Side-chain swaps in a nanobody against YigI

YigI is a bacterial thioesterase that acts on medium- and long-chain acyl-CoA. The site considered here combines its N-terminal helix, a central helix and the loop after it, and its C-terminal tail.

The target sequence: MSHFLEKGREVLNSQPFSCLLGTELTGLSEGTAELSLPIREELKQSYGFVHGGVVSYLADNCLTFAAATVLGHCVTSEYKINYLMPSVGEKLVAKSTVLSFALRQAVCECKVYAIKNGEHSLVAAAQGTIVKVETDSVMKN

The starting nanobody, 115 residues long: QLQLVESGGGLVQAGGSMRLSCAASRNIINFIAGWHRQAPGKQRELVAKIELFVPDYADSVKGRFTISRDNTKNTVYLQMNSLKVEDTAVYYCAAYEISLRQTYWGQGTQVTVSS

Computed backbone of the complex, before any changes:
């Protein structure tokens, strides 16, 4: 059902940094998310690759989107990312999955692909812990 | 800086249905939205909340009440079915702004369930 995806796009559009970068939400279901980011010159580092910080942002945001489907409002506590190949091509696609979750946290993984001439190359992999946002006691059961 | 206005309360017979609405003065998609109620002589209690896609309910209303929202109208709803006399209370809309750690409250709307 596209109910997740439509509401997820509203959330993405509320993120000023994601709007600045041009990120798109292309998939959202319980425990999974997919983000797409067109590659532009402004996103590149001095050798012409997409800057590692942009790749990291995409993985981080994708981890939290997947976690949000099971936790609600959440933030990244920590994650690790491995940069596997230079990020070159027309766009980046990040795909994330919740591996395990509990009441207040989820562990998620994310793979980032660069798309060039229709070919997918795995350029980064990440895993992290996503936690529910602290709230006022009046909003707790 | 955020105003919440409840509507839809009133008198209803036991077994009936009622929908409460809460109009927010601006977009609250990144807030935790919820409904509380306070019966005469009792403490205010959380009835339902919604965090992005994830609703949560008090045990006393599970299966009978449904929280939802329409972000294009900045409105949060509480659909109340199979109403009981013990549901009689003033119902308050609440929204928690995560970035400011601040809760905003509406003025409340009376719901009276008669037998």
């Amino acid at each position: 059902m596209s109910h997740f995806l439509e509401k997820g796009r509203e959330v993405l559009n509320s993120q000023p940094f994601s709007c600045l970068l041009g990120t798109e939400l292309t998939g959202l279901s319980e425990g999974t998310a997919e983000l797409s980011l067109p590659i532009r010159e402004e996103l590149k580092q001095s050798y012409g690759f997409v800057h590692g910080g942009v790749v990291s942002y995409l993985a981080d945001n994708c981890l939290t989107f997947a976690a949000a489907t099971v936790l609600g409002h959440c933030v990244t506590s920590e994650y690790k990312i491995n940069y596997l190949m230079p990020s070159v091509g027309e766009k980046l696609v990040a795909k994330s999955t919740v591996l395990s979750f509990a009441l207040r946290q989820a562990v998620c993984e994310c793979k980032v692909y660069a798309i060039k001439n229709g070919e997918h190359s795995l350029v980064a992999a990440a895993q992290g812990t996503i936690v529910k946002v602290e709230t006022d006691s009046v909003m707790k059961n | 800086q955020l105003q919440l206005v409840e509507s839809g309360g009133g008198l209803v017979q036991a077994g009936g249905s009622m929908r409460l609405s809460c109009a927010a003065s601006r977009n609250i998609i990144n807030f935790i939205a919820g409904w509380h109620r306070q019966a005469p002589g009792k403490q205010r209690e959380l009835v339902a909340k919604i965090e992005l896609f994830v609703p949560d309910y008090a045990d006393s209303v599970k299966g009978r009440f449904t929280i939802s929202r329409d972000n294009t109208k900045n409105t949060v709803y509480l659909q109340m079915n199979s109403l009981k006399v013990e549901d009689t209370a003033v119902y308050y809309c609440a929204a928690y702004e995560i970035s400011l750690r601040q809760t905003y409250w509406g003025q409340g709307t009376q719901v009276t369930v008669s037998s």

All structures and binding changes below are computational predictions, not experimental observations. Numbering runs sequentially along each chain and follows no antibody scheme. Each mutant is built on, and compared with, the best design so far, called the parent. Swaps are always in the binder.

Asn30Asp, in CDR1, is inferior to the starting design by the score. The asparagine hydrogen-bonds to target Ser14, whereas aspartate only grazes that serine and target His73. The two side chains are nearly the same size, so the likely trouble is exchanging a neutral amide for a charge that finds no partner. Asn30 stays.

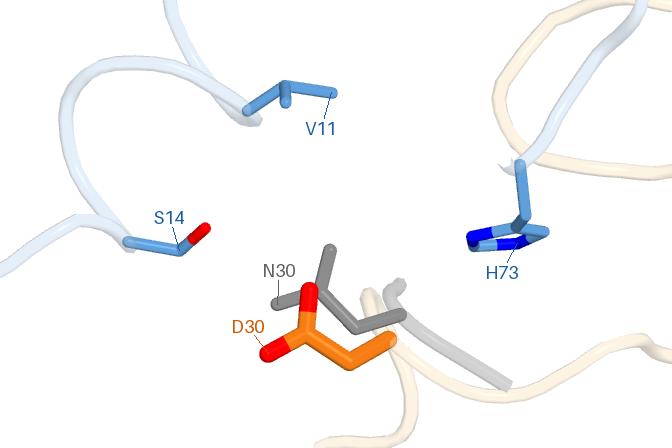
Asn30Asp with the old side chain in gray, the new one in orange, and target Val11, Ser14 and His73 in blue. These views use one predicted model apiece and draw its polar contacts as dashes; a bond that most other predictions lack is treated as absent in the text.

Phe31Leu + Glu51Thr + Phe53Asn is predicted to destabilize the complex severely. In the parent, the backbone of Phe31 in CDR1 hydrogen-bonds to target His73. In CDR2, Glu51 forms a salt bridge with target Lys132, and Phe53 nestles among target Phe4, Lys7, Gly8, Leu28, Ala68 and Thr69. The mutant cannot be placed reliably on the target, so its contacts are unknown. Removing a charge pair while offering a polar amide to a largely nonpolar pocket could explain this, but no single swap can be blamed.

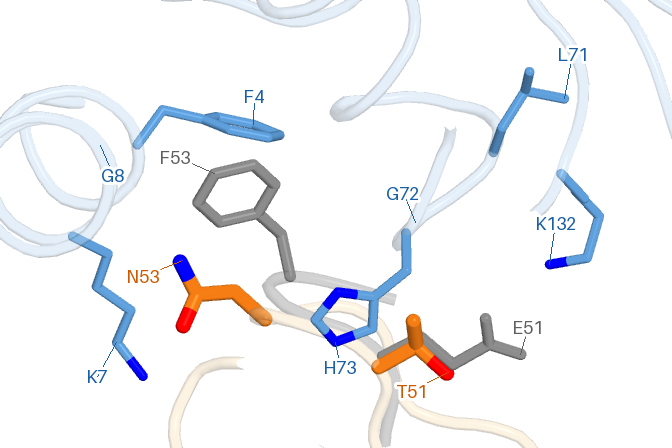
Phe53Asn and Glu51Thr laid onto the parent's pose, with target Phe4, Lys7, Gly8, Leu71, Gly72, His73 and Lys132.

Leu52Ala, in CDR2, is inferior by the score. Leucine lies against target Gly72 and His73. Alanine still touches His73 and makes a backbone hydrogen bond to it, but gives up Gly72, and the binder's Glu51 stops packing against His73. The hydrogen bond apparently cannot repay the lost packing.

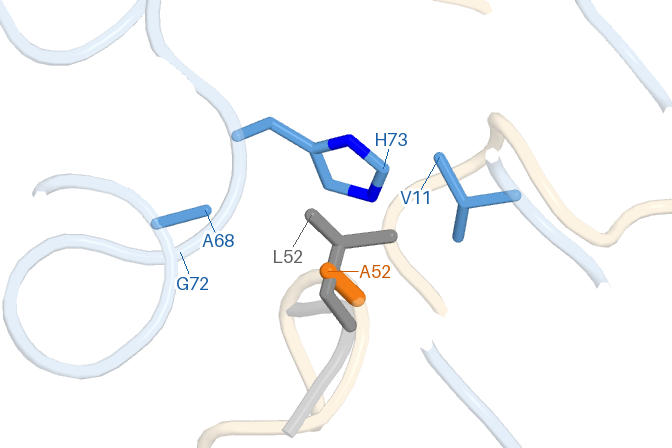
Leu52Ala beside target Val11, Ala68, Gly72 and His73.

Leu52Gly is also predicted to destabilize the complex. The same backbone bond to target His73 appears, but no side chain remains to cover the target loop, and binder Glu51 again loses its His73 contact. Glycine may also make CDR2 floppier. The parent keeps its leucine.

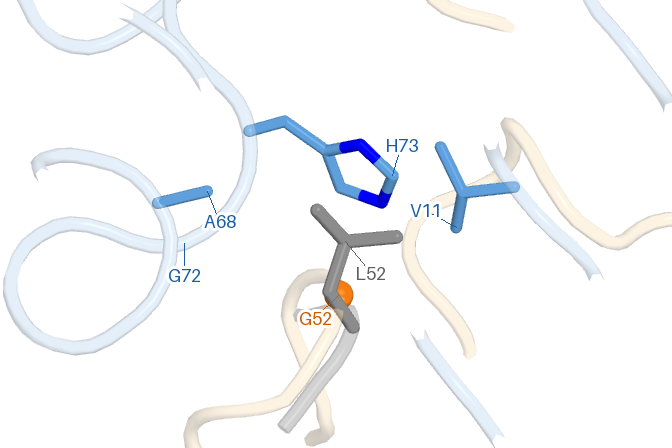
Leu52Gly beside target Val11, Ala68, Gly72 and His73.

With Ile29Phe in CDR1, the mutant is inferior by the score. Both side chains rest on target Glu10 and Val11, and the binder's Ile32 even gains a contact with target Thr135. The contacts do not explain this result, though a rigid ring may fit the helix surface less comfortably.

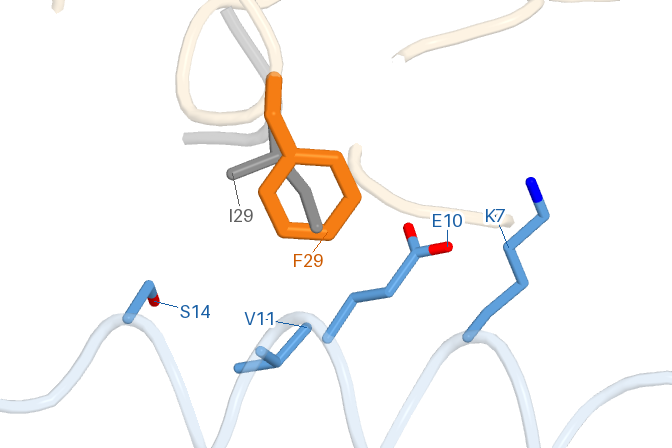
Ile29Phe with target Lys7, Glu10, Val11 and Ser14.

Phe53Ile is predicted to destabilize the complex. Isoleucine holds on to target Phe4, Lys7 and Thr69 but misses Gly8, Leu28 and Ala68. Nearby, binder Leu52 picks up target Val11, while binder Glu51 loses His73. Being hydrophobic seems insufficient here: a short side chain that branches close to the backbone probably reaches too little of the pocket.

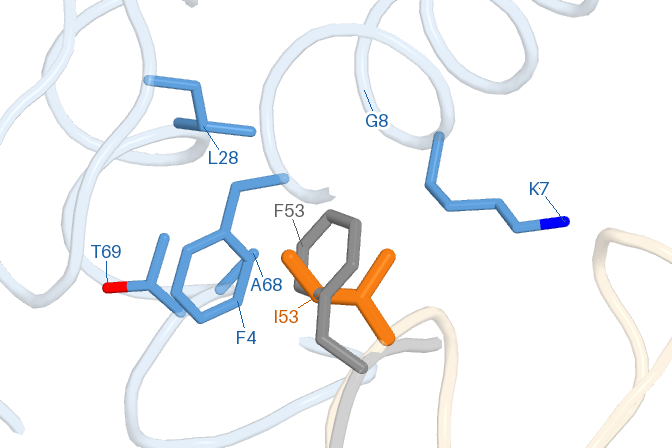
Phe53Ile among target Phe4, Lys7, Gly8, Leu28, Ala68 and Thr69.

The CDR2 pair Glu51Asp + Asp56Ser is superior by the score and becomes the new parent. Aspartate, one carbon shorter than glutamate, preserves the salt bridge to target Lys132 and the packing against Gly72 and His73, and adds a hydrogen bond to the His73 backbone. Ser56 merely brushes target Asn141, to which Asp56 had a hydrogen bond.

Elsewhere, binder Leu52 and Thr103 gain contacts with target Val11 and Val138 respectively, and binder Asn30 loses its bond to Ser14. A snugger fit for the shorter acid is a reasonable explanation, although the two swaps are not tested apart.

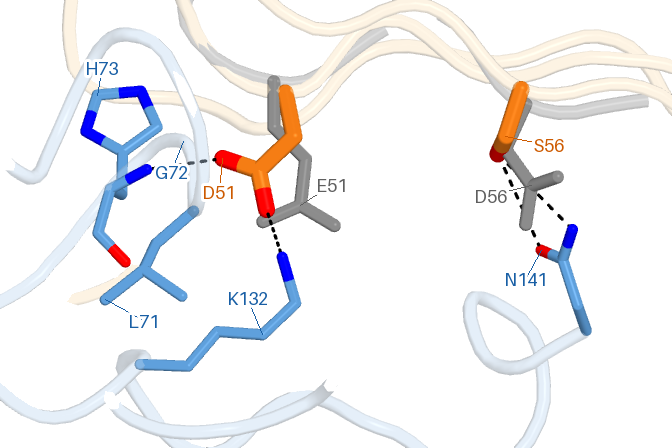
Glu51Asp + Asp56Ser with target Leu71, Gly72, His73, Lys132 and Asn141.

Gly34Leu, in CDR1, is predicted to destabilize the complex relative to this new parent. Leucine packs against target Met139, which glycine hardly reaches. Binder Ile32 also gains Met139, and Asn30 recovers its bond to target Ser14. However, binder His36 and Lys49 lose their hydrogen bonds to the backbone of target Val138 and Met139, and binder Leu46 loses its Met139 contact. The added bulk seems to nudge the target's tail out of its seat, so Gly34 stays.

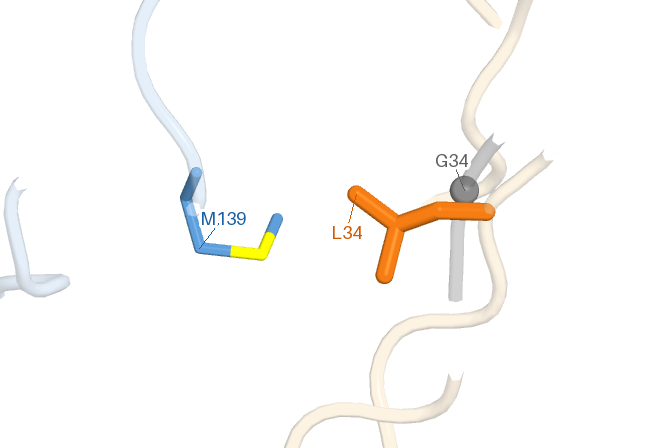
Gly34Leu next to target Met139.

By the score, Asp51Pro is far inferior. Proline makes a backbone hydrogen bond with target His73, but the salt bridge to Lys132 and the packing against Gly72 and His73 are gone. Binder Phe53 and Val54 also lose target Val11 and Val70 respectively, although Asn30 regains its bond to target Ser14. Both the missing charge and proline's constraint on the backbone may contribute.

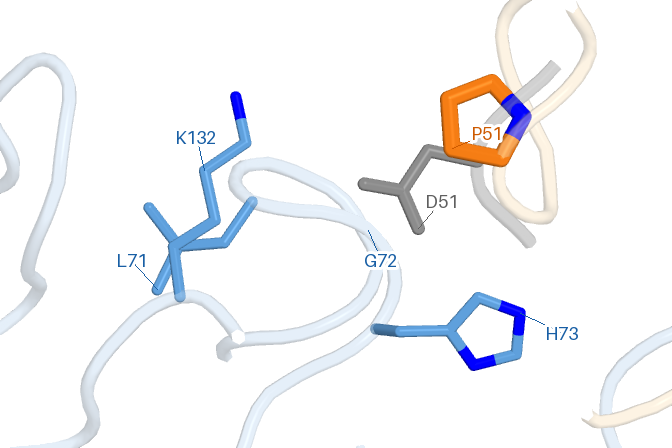
Asp51Pro with target Leu71, Gly72, His73 and Lys132.

Phe53Leu comes out about level with the parent by the score. Leucine retains target Phe4, Lys7, Ala68 and Thr69 while giving up Gly8, Val11 and Leu28. Binder Asn30, Ile32 and His36 gain contacts, which may compensate, and Thr103 loses one. Leucine branches farther from the backbone than isoleucine and still reaches Ala68, which might be why it is tolerated, though the two are tried on different parents. Phe53 is retained.

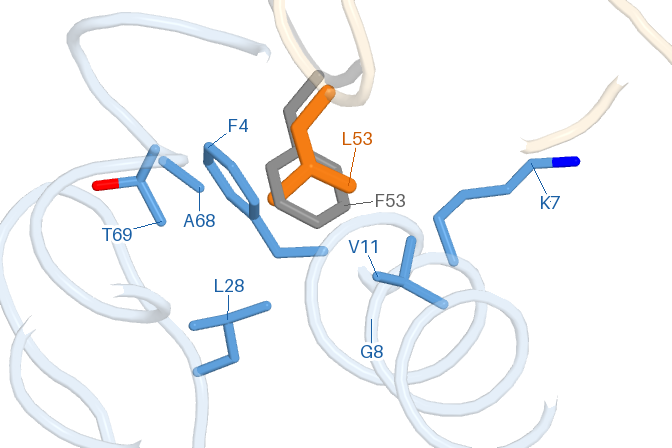
Phe53Leu among target Phe4, Lys7, Gly8, Val11, Leu28, Ala68 and Thr69.

Val54Ile, in CDR2, is predicted to stabilize the complex and is carried forward. Valine touches target Val70 and Gly72, and isoleucine keeps both while adding Leu71. One extra carbon plausibly improves the fit against the nonpolar end of the central helix, with no other contact disturbed.

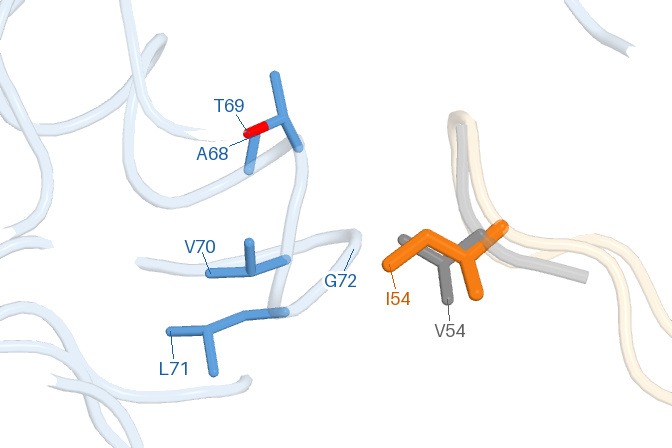
Val54Ile with target Ala68, Thr69, Val70, Leu71 and Gly72.

Ala33Val + Pro55Ile + Leu100Ala, one swap in each CDR, is superior by the score, and all three pass into the parent. Position 33 only skims target Met139 before and after, and positions 55 and 100 have no lasting contact with the target. Binder Lys49 gains packing against Met139, yet Leu52 loses target Val11, and Ile54 loses target Leu71 and Gly72. These contacts do not account for the improvement. An indirect effect on loop shape is possible, but cannot be assigned to any one swap.

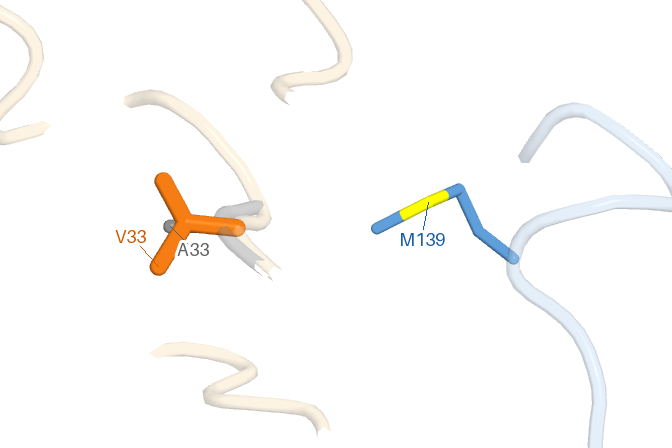
Ala33Val next to target Met139.

Ile29Ser + Gly34Phe is predicted to destabilize the complex. Serine gives up isoleucine's packing against target Glu10 and has only a glancing contact with Lys7. Phe34 finds no steady partner, and binder His36, Leu46 and Lys49 lose the same holds on the target's tail as they do with Gly34Leu. That repetition suggests that bulk at position 34 displaces the tail, though the serine may share the blame.

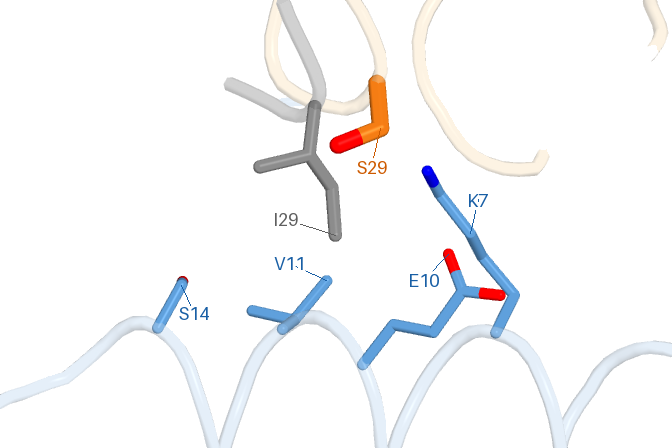
Ile29Ser with target Lys7, Glu10, Val11 and Ser14.

The mutant Asn30Tyr + Leu52Gly is inferior by the score. In the current parent Asn30 again hydrogen-bonds to target Ser14, and tyrosine keeps that bond while also packing against the serine. Gly52 trades leucine's packing against target Gly72 and His73 for a backbone bond to His73. Binder Asp51 and Thr103 lose target Gly72 and Val138 respectively, while Phe53 gains target Val11. Since Leu52Gly is unfavorable alone, it is the likelier cause, and the tyrosine's own effect remains unknown.

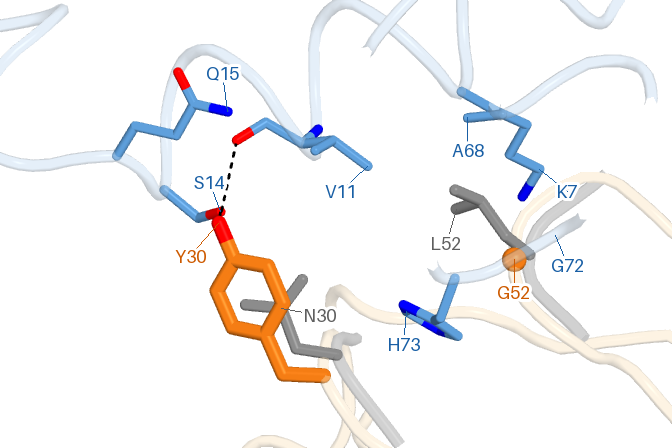
Asn30Tyr + Leu52Gly with target Lys7, Val11, Ser14, Gln15, Ala68, Gly72 and His73.

Phe31Tyr leaves the predicted stability of the complex essentially unchanged. Either residue makes only marginal contact with target His73, so the added hydroxyl probably has little to engage. Binder Ile29, Leu52 and Asn71 each gain a contact and Phe53 loses one, with no clear net effect. The swap is not kept.

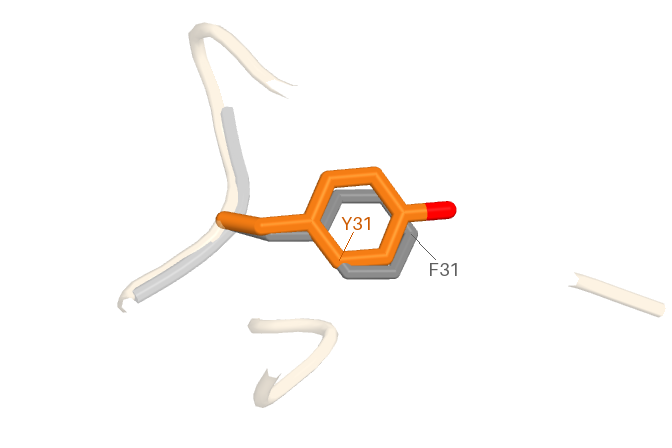
Phe31Tyr, with no target residue close enough to be drawn.

The best design overall carries Ala33Val + Glu51Asp + Val54Ile + Pro55Ile + Asp56Ser + Leu100Ala. It is far superior to the start by the score, and its interface is predicted with confidence.

Its sequence: QLQLVESGGGLVQAGGSMRLSCAASRNIINFIVGWHRQAPGKQRELVAKIDLFIISYADSVKGRFTISRDNTKNTVYLQMNSLKVEDTAVYYCAAYEISARQTYWGQGTQVTVSS

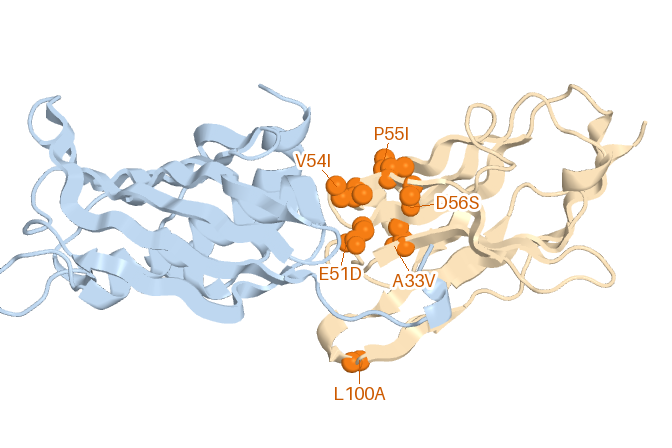
The whole final complex, with the target in pale blue, the binder in pale orange and the side chains that differ from the start as orange spheres.

Against YigI, the predictions favor a CDR2 that pairs an acid with a run of hydrophobic side chains. Asp51 meets target Lys132 and the His73 backbone, Leu52 covers target Gly72 and His73, and phenylalanine or leucine at 53 occupies the pocket between the target's helices. At 54, isoleucine is preferred to valine. In CDR1, the predictions favor isoleucine over phenylalanine at 29, and neutral asparagine over aspartate at 30.

The target's tail is held by binder His36, Leu46, Lys49, Tyr96, Ile98, Thr103 and Trp105 through packing and hydrogen bonds. None of these is varied here, but glycine at 34 appears to leave the tail room to reach them. The predictions argue against bulk at 34, proline at 51, a trimmed side chain at 52 and isoleucine at 53, even where such a swap brings a new contact.